Engineer: The target is a lipid/polyisoprenoid-binding YceI-like domain-containing protein from Halomonadaceae: MKKQGWAALMIAGLLPLSVHASSIEGTLEGETYEWFVLNGGQDSSAAYVETGEQMDITIMGFIDPDSRDAREALSMHLRIEDGELVDAQVIQLISSAATPPFYTSEGGSVDVSISHFEQQGRLLHIAGHIQGSMALQNSMDAVQDPDEEIMINVHFDVEAYRAEF

The starting binder is a nanobody, numbered sequentially along its chain: QVQLQESGGGLVQAGGSLRLSCAGSGRTLGDYDNAWFRQAPGKEREFVSSISAWSILNVYRDSVKGRFTIARDNAANAVYLQMNSLKPEDTAVYYCAASRVSTGKSYWGQGTQVTVSS

Here is the predicted structure of the unmutated complex.
Amino acid sequence: MKKQGWAALMIAGLLPLSVHASSIEGTLEGETYEWFVLNGGQDSSAAYVETGEQMDITIMGFIDPDSRDAREALSMHLRIEDGELVDAQVIQLISSAATPPFYTSEGGSVDVSISHFEQQGRLLHIAGHIQGSMALQNSMDAVQDPDEEIMINVHFDVEAYRAEF
Amino acid sequence: QVQLQESGGGLVQAGGSLRLSCAGSGRTLGDYDNAWFRQAPGKEREFVSSISAWSILNVYRDSVKGRFTIARDNAANAVYLQMNSLKPEDTAVYYCAASRVSTGKSYWGQGTQVTVSS
Repeated sequence: MKKQGWAALMIAGLLPLSVHASSIEGTLEGETYEWFVLNGGQDSSAAYVETGEQMDITIMGFIDPDSRDAREALSMHLRIEDGELVDAQVIQLISSAATPPFYTSEGGSVDVSISHFEQQGRLLHIAGHIQGSMALQNSMDAVQDPDEEIMINVHFDVEAYRAEF
Repeated sequence: QVQLQESGGGLVQAGGSLRLSCAGSGRTLGDYDNAWFRQAPGKEREFVSSISAWSILNVYRDSVKGRFTIARDNAANAVYLQMNSLKPEDTAVYYCAASRVSTGKSYWGQGTQVTVSS
């Protein structure tokens, strides 16, 4: 079969896209963003802990799919009890230090909905949507600033592994 | 293989504070998800708090949220549990655990006793 990719390669060369599929995508203040869950070697930046009927899912999405750089990363925690989502926390990081200032749902209001939830062995495939506001927190001890909010509207589709304790 | 050793337990009056430490050796704790569990006499071991190798959002059992804080110090290769506003129902042996998500293996310390008197 002839390789028709020569013309496609030249066209694709105008779009220096990452080879990784994004795990989280959508908008912050109307600007488009993509984040990637990292699975470098033996580790994953999406995991869950399961205790009886309670499940706690932590997801860290990185802007650069090839780096553990926390600059502009998106962190979330979801709590499932008796098959229902009962709590969610979201932080949009700003700097590589992964400390304030950052935006947090703690001072805002986010709605999270789950559109897919499938567990096979240690693997959890979870997808959903986050929409709402996050407030700026300027320092570790500061109260969130309600006048400094950003709007988030993102879809996530991730695979998380059970942490065995 | 990581080895874990807890310290900092003891007897404290209700309303007091304690700081538990979990020292890691053999491997870097920052490469693991780290957790604290506790077990009171006659009860099953229960989850207290965890800190992810990757995420900054720490997880807490509802009954300790706002009173306990988990932290990791990579330079000291240690994980801490700061326990404030202690109550008699917090009395238990506290265990440090480390887990590597990719392998599904977990490692446990020997435990440290916390006793909160009224």

Analyst: All structures and effects here are predicted rather than measured, so real binding may differ.

Engineer: The first mutation is S102→Y in the binder's CDR3, where serine touches target Q42 and hydrogen-bonds to its backbone. What does that do to affinity?

Analyst: It leaves predicted affinity about the same. Tyrosine lies against target Q42, D43 and Y161, and its backbone bonds to R122, but the hydrogen bonds to Q42 are gone. The trade seems even, and S102 stays.

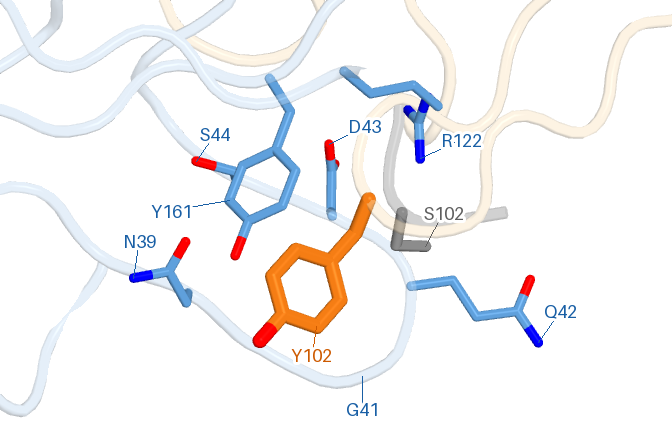
Binder S102→Y, with the old side chain gray, the new one orange, and target residues including Q42, D43, R122 and Y161 blue. Dashes in these pictures mark polar contacts in a single prediction; the description keeps to bonds found in a majority of the models.

Engineer: In CDR2, W54 contacts target L38, D43, S44, S45, F62 and R68, and hydrogen-bonds to the S44 backbone. Gain, loss or no change from W54→Q?

Analyst: A large predicted loss, with no reliable placement of the binder on the target. Glutamine can form hydrogen bonds, but probably cannot replace the broad nonpolar face of the tryptophan ring.

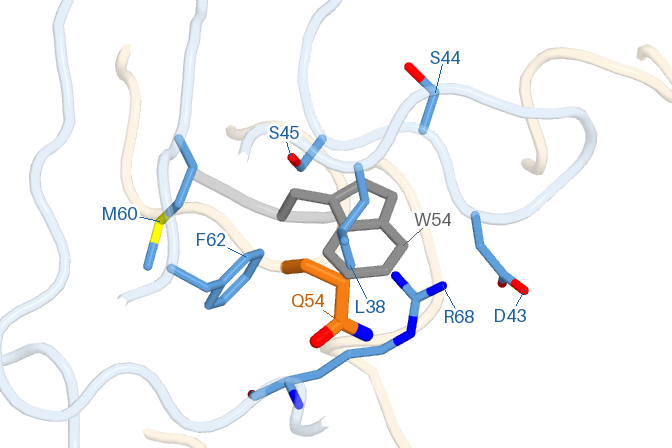
Binder W54→Q, with target L38, D43, S44, S45, M60, F62 and R68.

Engineer: A97 in CDR3 touches target F165. If I drop A97→K from consideration, do I miss a better binder?

Analyst: No, drop it. Predicted binding declines sharply, and no convincing complex emerges. Binder A35, F37, S99, S106 and W108 also surround that phenylalanine, so a long, charged side chain probably crowds a largely nonpolar pocket.

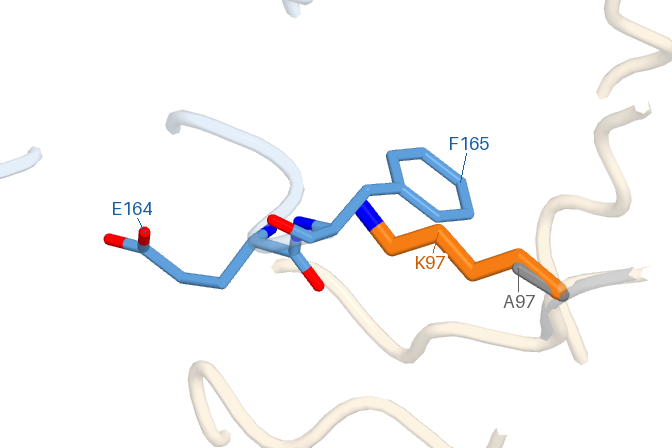
Binder A97→K laid onto the earlier design's pose, with target E164 and F165.

Engineer: A53 in CDR2 has no consistent contact with the target. What happens to binding in the A53→K mutant?

Analyst: It is predicted to go up a great deal, making this the best design so far. Lysine only grazes target Q42 and D43, and binder W54 stops packing against target S44, so direct contacts hardly explain the gain. Attraction between the positive lysine and the acidic D43 may contribute.

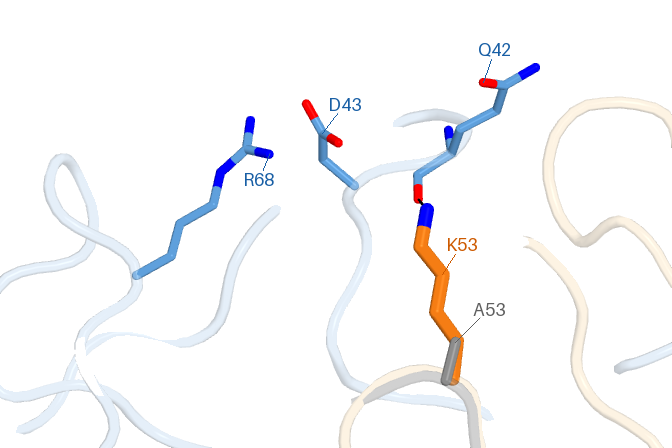
Binder A53→K, with target Q42, D43 and R68.

Engineer: Then K53 carries forward. In that design, binder I56 rests against target I91, L93 and F102. Does I56→Q weaken the hold?

Analyst: Yes, the modelled hold is much weaker. Glutamine still meets target L93 and reaches A98, but loses I91 and F102. A polar amide is probably a poor match for this hydrophobic patch.

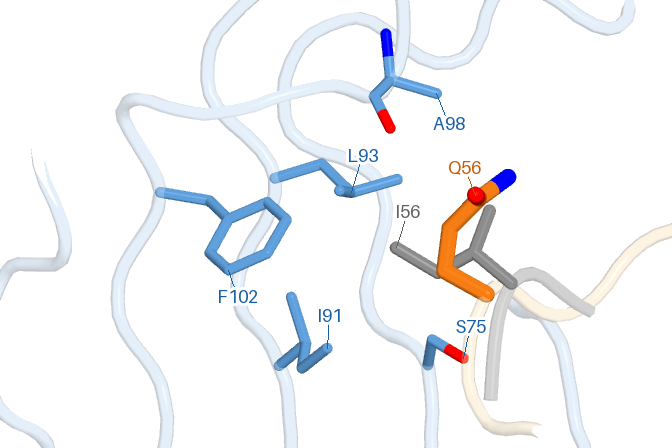
Binder I56→Q, with target I91, L93, A98 and F102.

Engineer: Next door, binder S55 touches target T58 and hydrogen-bonds to S75. What does S55→G do to affinity?

Analyst: It greatly reduces predicted affinity. Glycine keeps neither contact, and binder W54 loses touch with target R68. New hydrogen bonds from binder S102 to target G41 and R122 do not compensate. Removing the side chain may both leave a gap and make CDR2 too flexible.

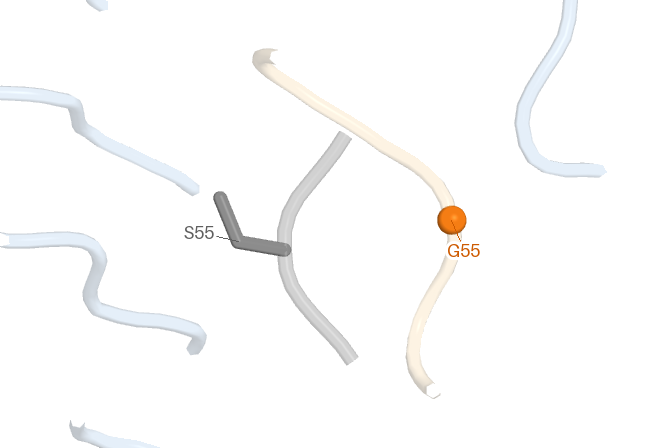
Binder S55→G, with the old binder laid onto the new pose.

Engineer: In the best design so far, binder W54 meets target L38, D43, S45, M60, F62 and R68, and bonds to the S44 backbone. Is W54→D a gain, a loss or neither?

Analyst: A heavy loss in the prediction, which gives no trustworthy bound arrangement. Aspartate is probably too small and polar to cover target L38, M60 and F62, and it would bring a negative charge near D43.

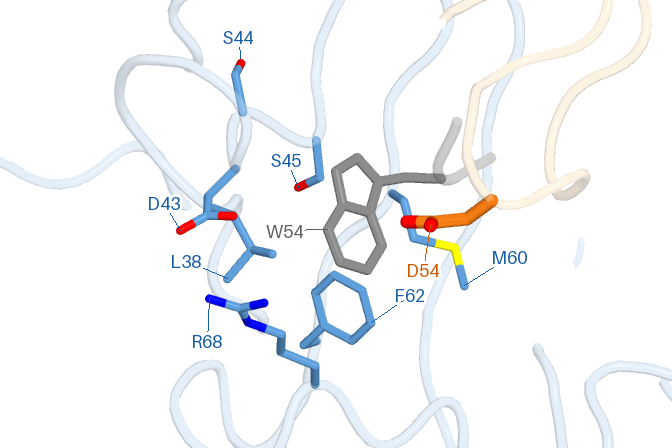
Binder W54→D laid onto the earlier design's pose, with target L38, D43, M60, F62 and R68.

Engineer: L57 in CDR2 lies across target strand residues S75, M76, H77, Q89 and I91. Would skipping L57→F mean missing a better binder?

Analyst: No, it is expected to bind about the same, so L57 stays. Phenylalanine keeps those partners and adds target V90, while binder R100 gains a salt bridge to target D43. Among the losses are binder I56's contact with target L93 and binder S55's hydrogen bond to target S75. These shifts may cancel, which also suggests that this bond alone does not explain the cost of S55→G.

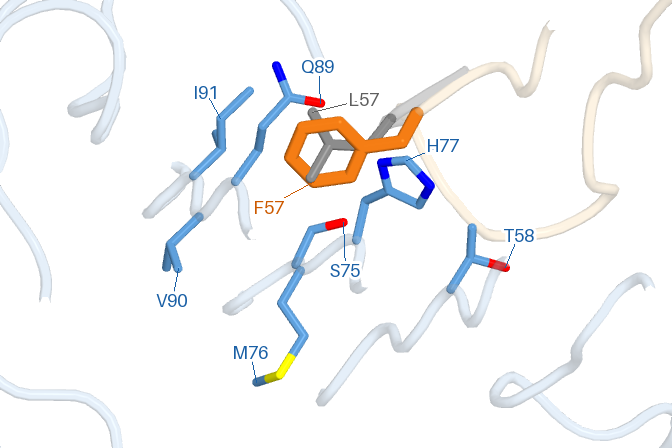
Binder L57→F, with target S75, M76, H77, Q89, V90 and I91.

Engineer: Binder K53 just brushes target Q42 and D43. How does binding respond to K53→Y?

Analyst: It is predicted to fall steeply. Tyrosine brushes the same residues, plus target R68, so the contacts say little about why. The missing positive charge near D43 is a plausible cause.

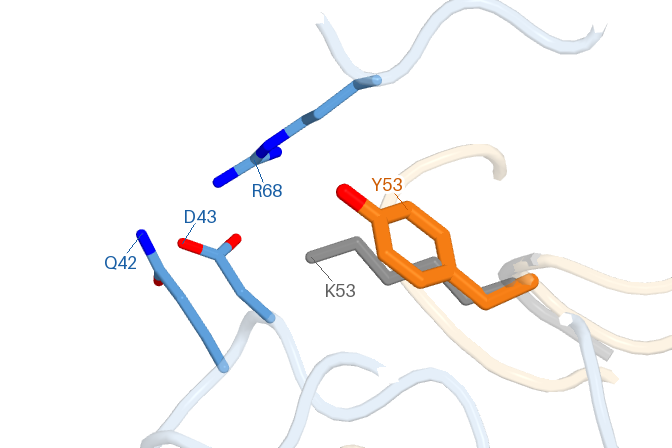
Binder K53→Y, with target Q42, D43 and R68.

Engineer: Back to binder L57, which spans target S75, M76, H77, Q89 and I91. Does L57→V loosen the grip?

Analyst: Yes, the predicted grip is far looser. Valine reaches only target H77 and Q89. Binder S55 also loses its hydrogen bond to target S75, and binder K65 comes near the similarly charged target R79. Since leucine and phenylalanine both serve, valine is probably just too short.

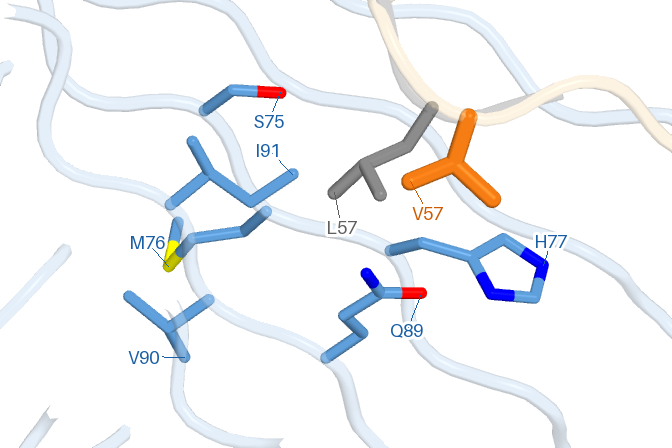
Binder L57→V, with target S75, M76, H77, Q89 and I91.

Engineer: S99 in CDR3 touches target A163 and F165 and hydrogen-bonds to the E164 backbone. How does S99→F affect affinity?

Analyst: It lowers computed affinity a great deal. Phenylalanine contacts the whole target stretch from R162 to F165, but the hydrogen bond disappears, as does binder I56's contact with target L93. A small hydroxyl group may secure the end of the target chain better than a bulky ring can.

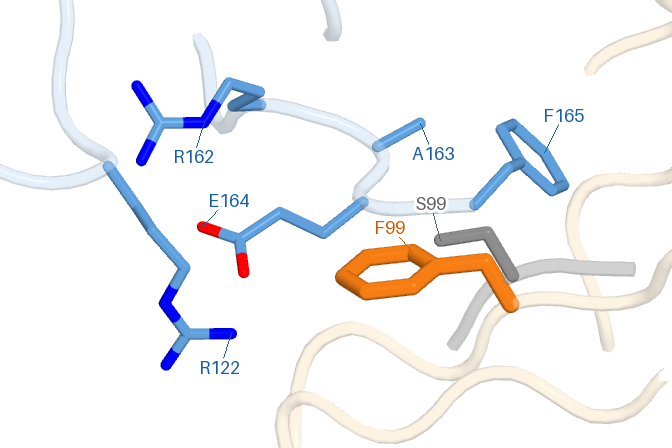
Binder S99→F, with target R162, A163, E164 and F165.

Engineer: Binder A97 sits against target F165. Gain, loss or no change from A97→M?

Analyst: A large predicted loss, and the mutant cannot be placed with confidence. Methionine is uncharged and still fares badly, like lysine, which points to size as the shared problem. Alanine probably leaves the room that target F165 needs.

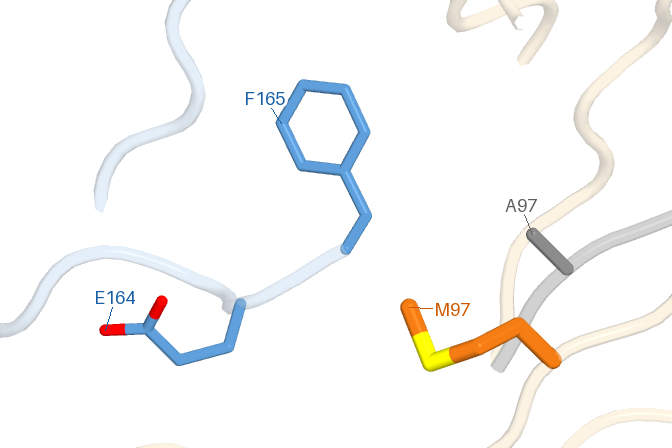
Binder A97→M, with target E164 and F165.

Engineer: Binder W54→M replaces the ring that touches target L38, D43, S45, M60, F62 and R68 and bonds to S44. Would I miss an improvement by leaving it out?

Analyst: No, predicted binding declines, though less than with glutamine or aspartate. Methionine keeps target L38, D43, S45 and F62, but loses M60, R68 and the hydrogen bond. A flexible hydrophobic chain seems to do only part of tryptophan's job.

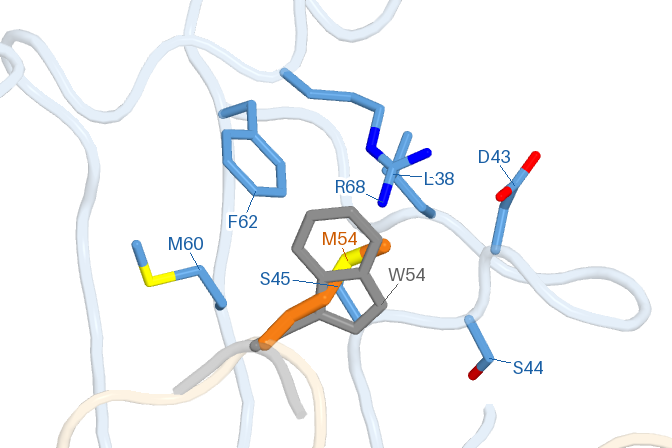
Binder W54→M, with target L38, D43, S44, S45, M60, F62 and R68.

Engineer: What happens with binder K53→L, given the lysine's light contact with target Q42 and D43?

Analyst: Binding is expected to drop sharply. Leucine finds no lasting partner, and binder S102 no longer rests against target Q42. Alanine, tyrosine and leucine differ widely in size, yet all trail lysine badly, which supports charge as the explanation.

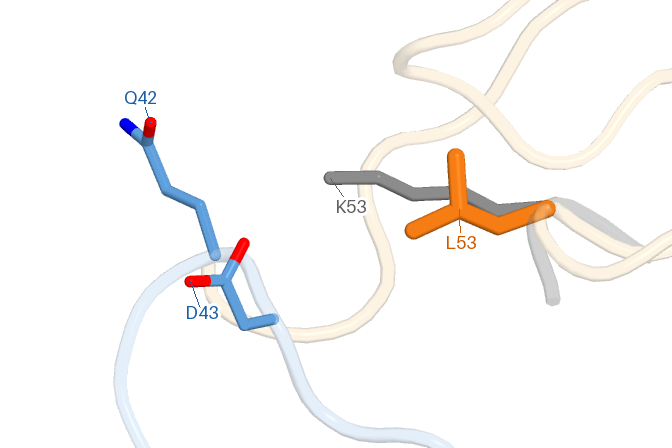
Binder K53→L, with target Q42 and D43.

Engineer: V101 in CDR3 contacts target A47 and Y161, and its backbone hydrogen-bonds to R122. Does V101→L reduce the hold on the target?

Analyst: No, the predicted hold becomes firmer, and this is now the best design so far. Leucine keeps those interactions and also reaches target A163. Its extra length probably fills this nonpolar spot better without disturbing the backbone.

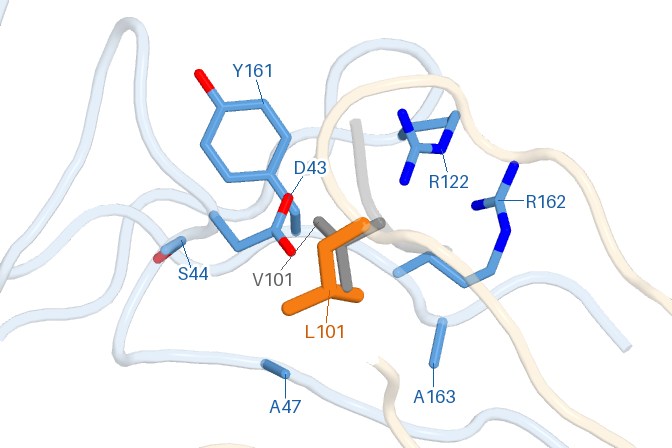
Binder V101→L, with target A47, R122, Y161 and A163.

Engineer: So L101 joins K53. T28 in CDR1 makes no regular contact with the target. What does T28→S do to affinity?

Analyst: It leaves computed affinity essentially unchanged. Serine does not engage the target either, so the missing methyl group probably matters little. T28 stays.

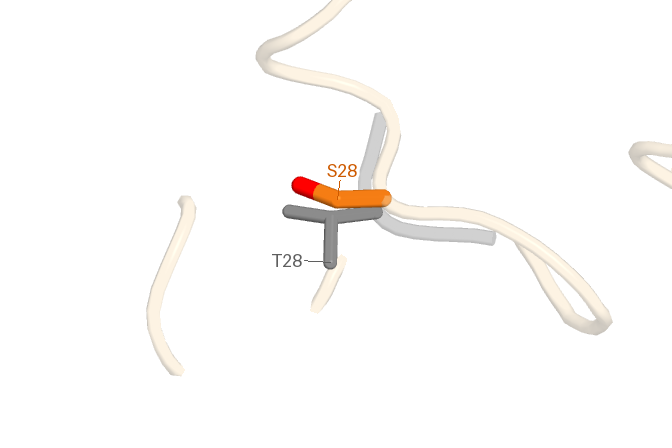
Binder T28→S, with no target residue close enough to be drawn.

Engineer: Also in CDR1, D33 touches target A163. Does D33→I bring a gain, a loss or no change?

Analyst: No appreciable change is predicted, so D33 stays. Isoleucine keeps target A163 and adds F165. The contacts do not explain why that extra hydrophobic packing brings no benefit.

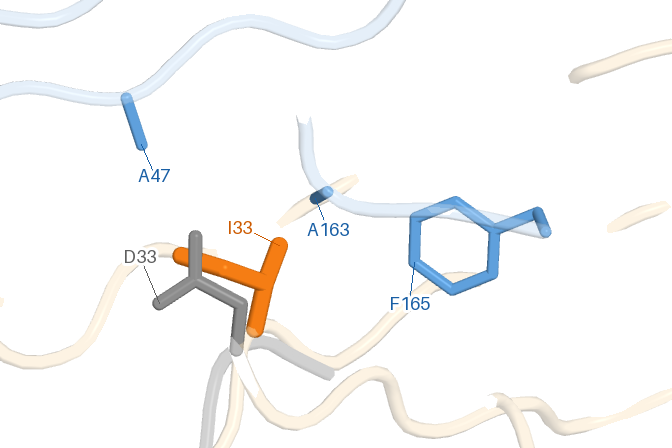
Binder D33→I, with target A47, A163 and F165.

Engineer: Which design is best overall?

Analyst: The one carrying A53→K and V101→L, which is predicted to bind far better than the start. Its complex is modelled with confidence, and there binder K53 forms a salt bridge with target D43. Its sequence is: QVQLQESGGGLVQAGGSLRLSCAGSGRTLGDYDNAWFRQAPGKEREFVSSISKWSILNVYRDSVKGRFTIARDNAANAVYLQMNSLKPEDTAVYYCAASRLSTGKSYWGQGTQVTVSS

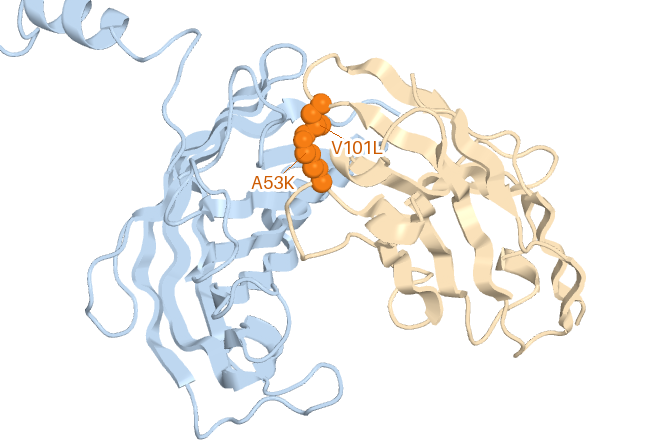
The whole final complex, with the target pale blue, the binder pale orange, and side chains that differ from the start as orange spheres.

Engineer: What does this target want from a binder?

Analyst: In CDR2, the predictions favor a positive charge at 53 near target D43, and tryptophan at 54 over target L38, M60 and F62. They prefer serine to glycine at 55, a hydrophobic residue at 56 for target I91, L93 and F102, and leucine or phenylalanine at 57 to span the strands.

In CDR3, they favor leucine at 101 against target A47, Y161 and A163, a small hydrogen-bonding residue at 99, and alanine at 97, leaving space for target F165 among binder A35, F37, S106 and W108. The binder's framework adds salt bridges from D62 to target R79 and from K65 to target D87, though no mutant tests them.

They disfavor bulk at binder positions 97 and 99, smaller or more polar replacements at 54, a polar residue at 56, a shorter one at 57 and a neutral one at 53. Extra contact alone, as at 33 or 102, need not improve predicted binding.